The starting design is a 70-residue minibinder that lays its first and third helices against a mostly helical surface of an antirestriction protein from Moraxella. All structures and changes in binding described here are computed predictions, and none has been checked by measurement.

Target: MNKLTVQEAKEFSIGVSTAQNPVLFPVADIAIANEQGRSEFLADHLGSRAAVAFKHCLYEIAGMLNEEYKGGYWEFAEMDDGKVFFCYPADDKLFTCANRLNYAEGVMDNKTFGFICSFIALGRAFYHINQSDAVLLSQKYHNARLWALEKLYNQVYDSQDADLIISYRKFSREFYKFTD

Starting binder: MSRRLRNIIKFLKFFVLLLILKARERGSKDPGKEIIENAKKAVELVDKLRKEGASSEEIQNALQELYEEI

Structure prediction before any mutation:
């Protein structure tokens, strides 16, 4: 019943995720938009035209990564003082995912699935927008990537919490695998 | 490669993508020359800021300011 030390958690071997050992989103305290906040949420982050392109890409990517995806209600969330946003299915279940383009496979919760889909959609929306919309989209892409790979990393490792370090390492590996 | 360096490389890649979009929309006569010249400015800015100890976020913001001046 021994808990891992911080050093052991940093060196722990991370296997491929499964339903028995899924990737869970490592941050519990996120700001979720209420009903009043939903109608302008994407447009406030991206501008109206890019928000439409992003939303289209988001649902296409959800279906691409999860063969069983059939739509549903998505929550809109923020973190990093509103610099980062993402959308995730409200359905609090495990998502079995594969990215056929890079052969990533894994099992993840709804927030991890939503974050990965949102990030890929930010990158893909560039095919559908003009230069003026592309600047803000680029900022949101970089904000999300910086948060996932630098800011959260530093926060987690500074915490000296072995369980959180393992959780983050699983999340960051899954993020890298699916978005690479 | 470090997480920081990976992010900085992405900043530069997207900066170039933005330059391509701007040159296309402006109808530039020599878009390749414009892209190369402005990409060099971006690399020089990143190198300077890294030597000064700037954070990744500060580098991201500086590149956006450079882009908006172009």
């Amino acid at each position: 019943m021994n808990k891992l030390t911080v050093q052991e958690a940093k060196e722990f071997s991370i296997g491929v995720s499964t339903a028995q050992n899924p990737v869970l989103f490592p941050v519990a305290d996120i700001a979720i938009a209420n009903e009043q906040g939903r109608s302008e949420f994407l447009a406030d982050h991206l501008g109206s035209r890019a928000a439409v392109a992003f939303k289209h890409c988001l649902y296409e990517i959800a279906g691409m990564l999860n063969e069983e995806y059939k739509g549903g209600y998505w929550e809109f969330a923020e973190m990093d003082d509103g610099k980062v946003f993402f959308c995730y299915p409200a359905d609090d279940k495990l998502f079995t995912c594969a990215n056929r383009l890079n052969y990533a496979e894994g099992v993840m919760d709804n927030k991890t699935f939503g974050f990965i889909c949102s990030f890929i959609a930010l990158g893909r929306a560039f095919y559908h927008i003009n230069q003026s919309d592309a600047v803000l989209l680029s900022q949101k892409y970089h904000n999300a990537r910086l948060w996932a790979l630098e800011k959260l990393y530093n926060q987690v490792y500074d915490s000296q919490d072995a369980d959180l370090i393992i959780s983050y390492r699983k999340f960051s590996r899954e993020f890298y695998k699916f978005t690479d | 490669m470090s997480r920081r360096l990976r992010n900085i490389i992405k900043f530069l890649k997207f900066f170039v993508l933005l330059l391509i979009l701007k040159a296309r929309e402006r109808g530039s006569k020599d878009p390749g020359k414009e892209i190369i010249e402005n990409a060099k400015k971006a690399v020089e800015l990143v190198d300077k800021l890294r030597k000064e100890g700037a954070s990744s976020e500060e580098i991201q913001n500086a590149l956006q300011e450079l882009y908006e001046e172009i």

Helix 1 supplies most of the interface. Its R3, R6 and N7 make hydrogen bonds at one end, F11 and F14 meet target H142 in the middle, and L21, K22 and E25 gather around target Q131. From helix 3, E57 forms salt bridges with target K83 and K151, while Q60, Q64 and Y67 follow the target from N143 back to Q131. Throughout, residues numbered above 70 are the target's, and the rest are the binder's.

The first mutant, R4Q, scores about level with the starting design. The helix 1 arginine rests against target E150, whereas glutamine only grazes it. A positive charge here seems to add little, and the start remains the incumbent.

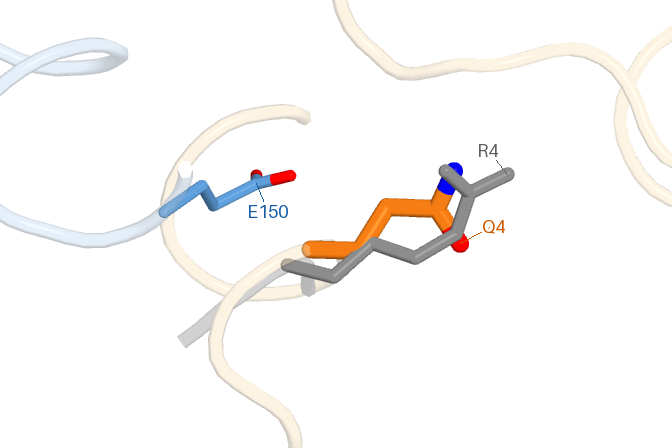
R4Q beside target E150, with the old side chain gray, the new one orange and the target blue. Each close-up shows one of several predicted models, with close polar atoms joined by dashes; the text follows the consensus of the predictions, so the two can differ.

L18Y is predicted to bind far worse. The leucine, on helix 1, sits against target A134 and V135, and with tyrosine the model cannot place the binder reliably. This small nonpolar patch probably lacks room for a ring tipped with a hydroxyl.

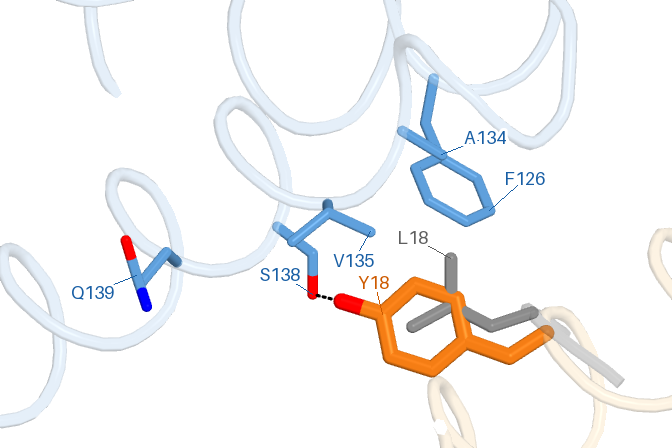
L18Y with target F126, A134, V135, S138 and Q139.

Together, F11H, E57D and Y67D score far below the incumbent. Originally F11 meets target H142, E57 pairs with K83 and K151, and Y67 covers V135 while hydrogen bonding to Q131. The mutant has no dependable binding mode. Lost nonpolar surface and a shorter acid could both matter, but their effects cannot be separated.

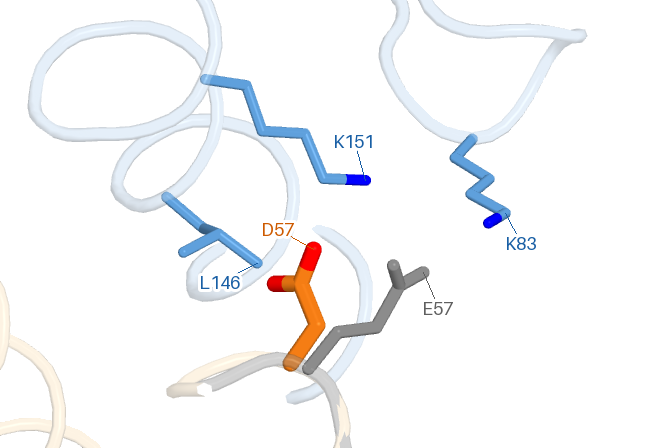
E57D, overlaid on the earlier design's pose, with target K83, L146 and K151.

By the model, E57Y is less likely to bind. Tyrosine keeps this helix 3 position against target L146 but gives up the salt bridges, and binder R3 loses its hydrogen bond to Y168. N7 and F11 gain contact with L146, apparently too little to replace an acid facing lysines.

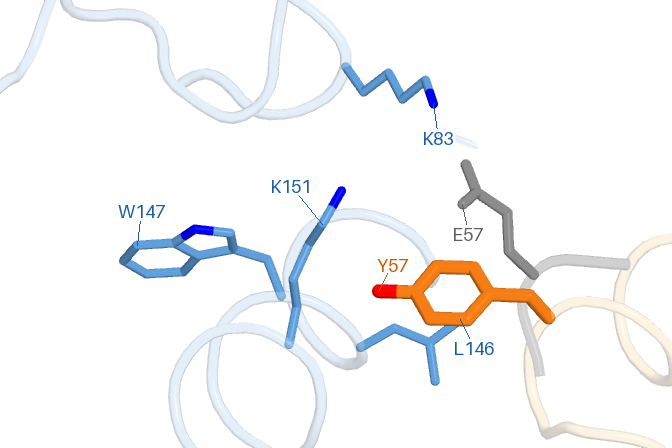
E57Y among target K83, L146, W147 and K151.

N7S is predicted to bind better and becomes the incumbent. The helix 1 asparagine hydrogen bonds to target R145 and E150, while serine here keeps only the bond to E150. Meanwhile target L146 trades its contact with E57 for one with F11. Perhaps the smaller side chain lets the helix settle more comfortably, though the contacts do not fully explain the gain.

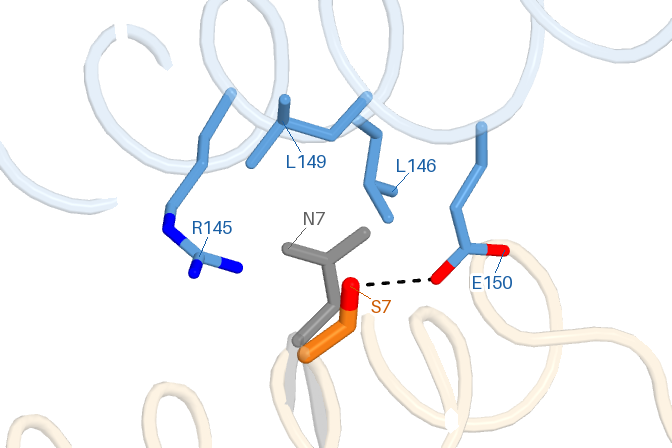
N7S with target R145, L146, L149 and E150.

Adding F14W gives a mutant that scores above the incumbent, and the edit is carried forward. In the middle of helix 1, phenylalanine lies among target F126, S138, Y141 and H142. Tryptophan retains them all and reaches G123, while binder L21 gains contact with F126. Glycine has no side chain, so the larger indole plausibly fills space that phenylalanine leaves empty.

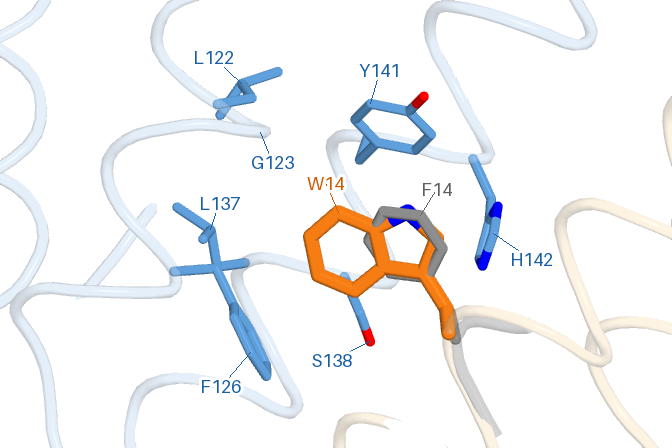
F14W amid target G123, F126, S138, Y141 and H142.

Q64F leaves predicted binding about unchanged and is not kept. The helix 3 glutamine lies against target Q139 and hydrogen bonds to it. Phenylalanine forfeits that bond but spreads across V135, S138, Q139 and H142, so the wider packing may simply offset the polar loss.

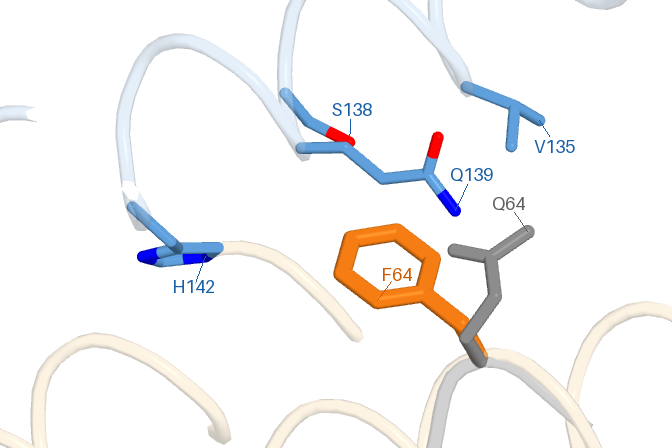
Q64F facing target V135, S138, Q139 and H142.

With W14L, the design is predicted to bind worse. Leucine still meets target F126, S138, Y141 and H142 but falls short of G123. Further along the helix, L18 parts from V135 and L21 from F126. This supports the idea that a large ring fills the site and helps seat its neighbours.

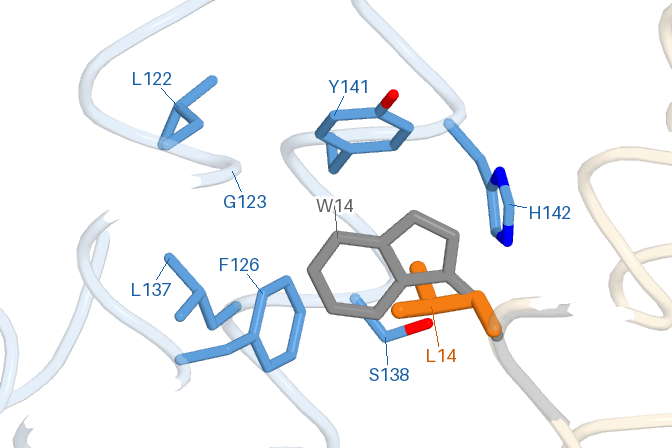
W14L amid target G123, F126, S138, Y141 and H142.

L17I scores below the incumbent. Leucine at this helix 1 position leans on target F126, whereas isoleucine makes no lasting contact with the target. The two are the same size, so the likely cause is shape: isoleucine branches nearer the backbone and presents its bulk differently.

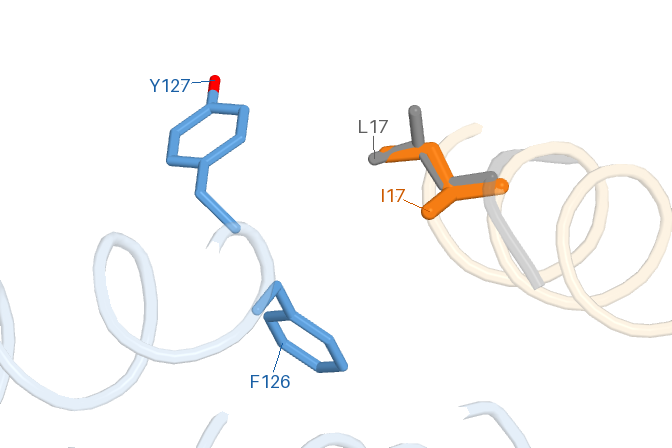
L17I next to target F126 and Y127.

The combination of R3I, S7P and Q60M is far less likely to bind, by the model. In the incumbent, R3 hydrogen bonds to target Y168 and the L149 backbone, S7 to both R145 and E150, and Q60 to N143. The mutant's placement is too uncertain to read. All three edits remove polar groups, and proline may also distort helix 1, but none can be singled out.

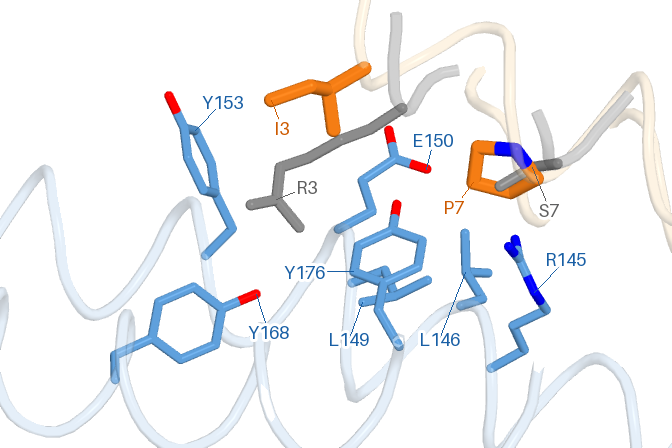
R3I and S7P with target R145, L149, E150, Y153 and Y168.

R3Y is predicted to bind worse. Near the start of helix 1, arginine lies along target Y153 and donates hydrogen bonds to Y168 and the L149 backbone. Tyrosine merely rests on L149. A rigid ring seems unable to reproduce arginine's mix of flexible reach and hydrogen bonding.

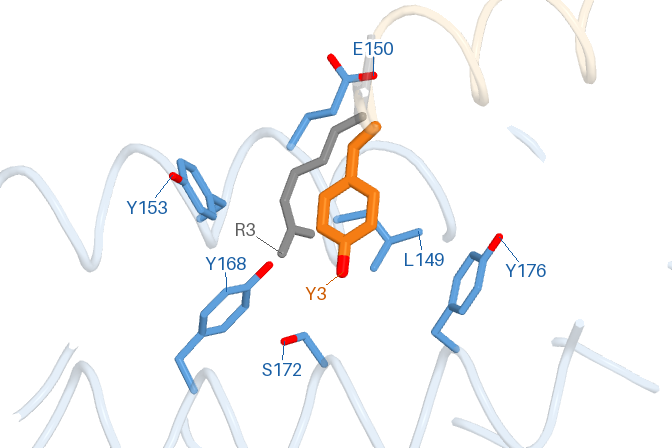
R3Y near target L149, Y153, Y168 and Y176.

The L21W mutant scores below the incumbent. Leucine, late in helix 1, touches target F126 and Q131. Tryptophan adds A134 and the loop residues I129 and N130, but binder K22 loses contact with Q131. The ring may crowd this loop, a reminder that touching more of the target need not mean fitting it better.

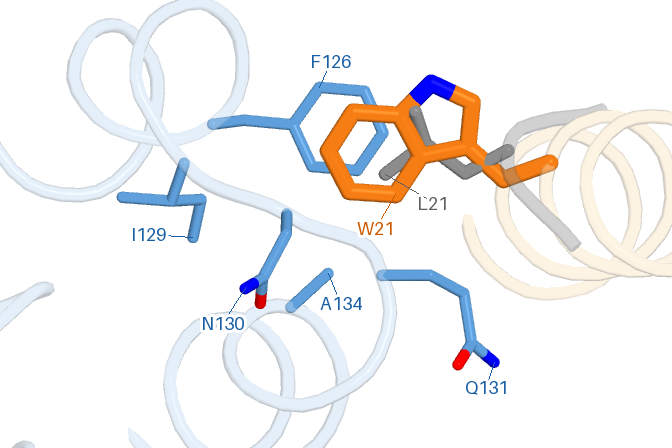
L21W with target F126, I129, N130, Q131 and A134.

R4N is about as likely to bind as the incumbent, by the model, and is not adopted. Arginine now only brushes target E150, and asparagine forms a hydrogen bond to it, while R3 loses its bond to Y168. Either these changes cancel or neither matters much.

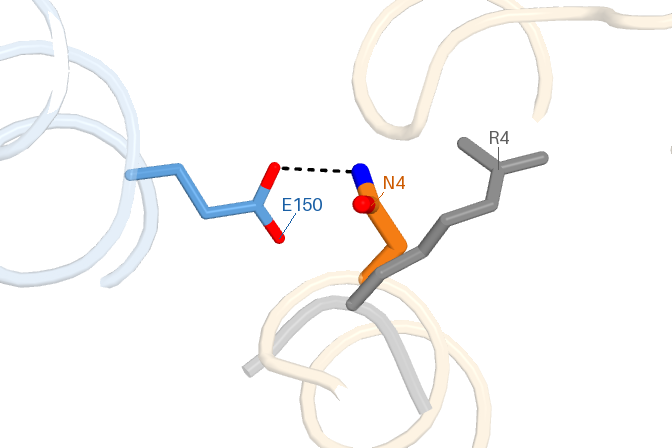
R4N beside target E150.

F11Y, W14Y and E57Y in one mutant are predicted to bind far worse. They alter F11's contact with target H142 and L146, W14's site between G123 and H142, and E57's salt bridges, and no trustworthy complex emerges. E57Y is already unfavorable alone. Burying new hydroxyls at 11 and 14 may add to the cost, though neither edit is tested separately.

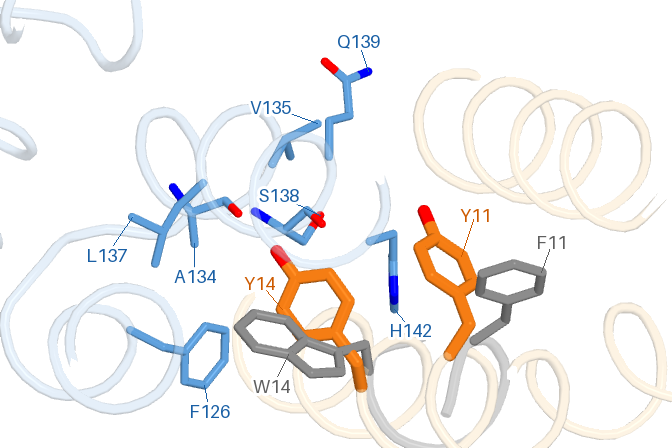
W14Y and F11Y, overlaid on the earlier design's pose, with target F126, V135, S138 and H142.

A mutant carrying R4Q, L17K and Q60L scores above the incumbent and replaces it. Q4, like the arginine, scarcely reaches target E150. K17 preserves the contact with F126 and adds a hydrogen bond to Y127, as suits a hydrocarbon stem ending in an amine. On helix 3, L60 stays against H142 but gives up the bond to N143, and elsewhere R3 lets go of Y168. Since R4Q alone is neutral in the starting design, the gain probably comes from L17K, Q60L or both.

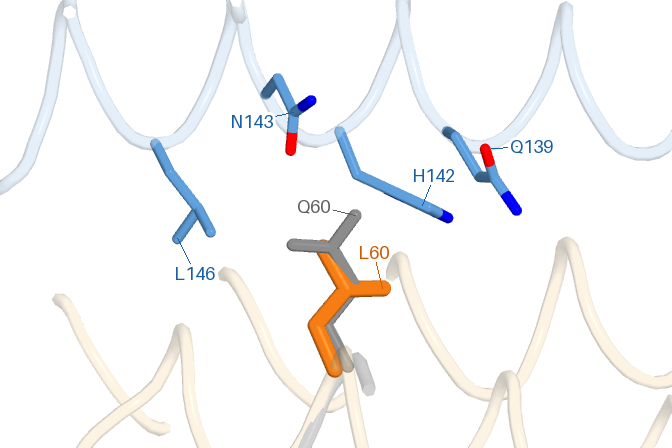
Q60L with target Q139, H142, N143 and L146.

Q64I makes binding less likely, by the model. Glutamine lies against target Q139, while isoleucine leaves it and only skims V135. Binder L18 shifts from V135 to F126, K22 loses Q131, S56 gains L146, and K10 comes near the similarly charged R145. Because phenylalanine keeps the Q139 contact and is tolerated, reach may matter more here than polarity.

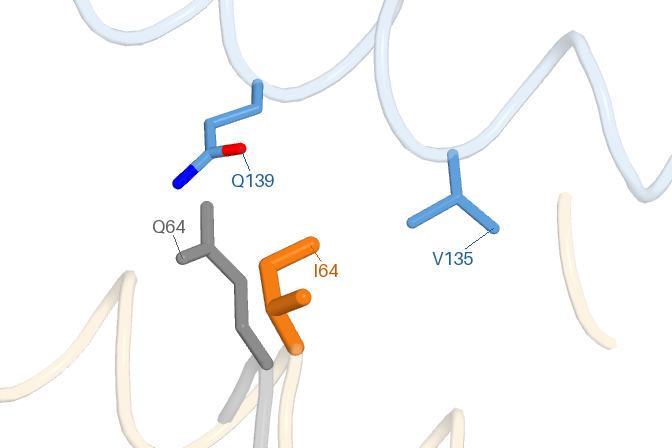
Q64I beside target V135 and Q139.

S7D, F11K and L60I together score far below the incumbent. Beforehand, S7 hydrogen bonds to target E150, F11 covers H142 and L146, and L60 also meets H142. Afterwards the model finds no convincing arrangement. An acid facing E150 and a charge replacing an interface ring are both plausible liabilities, but the individual contributions are unknown.

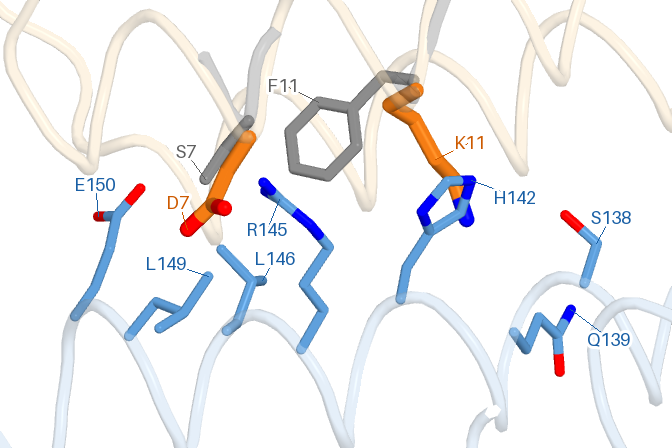
S7D and F11K with target H142, R145, L146 and E150.

The best design overall carries R4Q, N7S, F14W, L17K and Q60L. It is predicted to bind far better than the start, with a confidently modelled interface.

Final binder: MSRQLRSIIKFLKWFVKLLILKARERGSKDPGKEIIENAKKAVELVDKLRKEGASSEEILNALQELYEEI

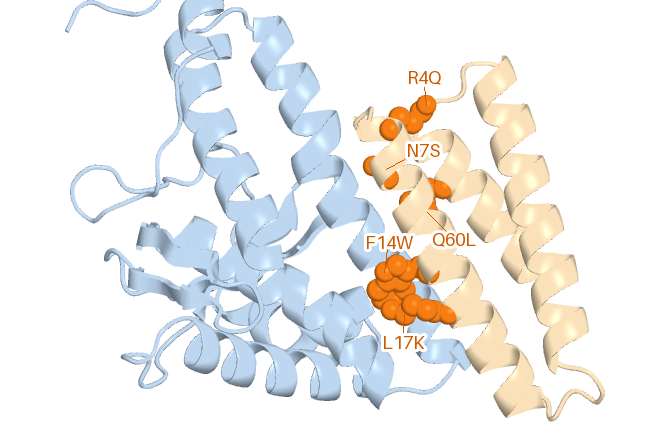
The final complex, with the target pale blue, the binder pale orange and side chains that differ from the start as orange spheres.

For this target, the predictions favor a closely fitted nonpolar centre on helix 1. Position 14 prefers tryptophan, which reaches target G123 among F126, Y141 and H142. Beside it, F11 covers H142 and L146, although that position is only ever changed alongside others. Leucines suit 18 and 21, where the larger aromatics tried score lower.

Around that centre, they favor matched polar groups: arginine at 3 for the L149 backbone and Y153, a small serine at 7 for E150, and glutamate at 57 for K83 and K151. Lysine at 17 and leucine at 60 are supported only in combination. Position 64 appears to need a side chain that reaches Q139, while position 4 accepts arginine, glutamine or asparagine. The predictions argue against isoleucine at 17 or 64, leucine at 14, and tyrosine at 3 or 57. More tentatively, since the evidence comes from combined edits, they also discourage proline or an acid at 7 and a polar or charged side chain at 11.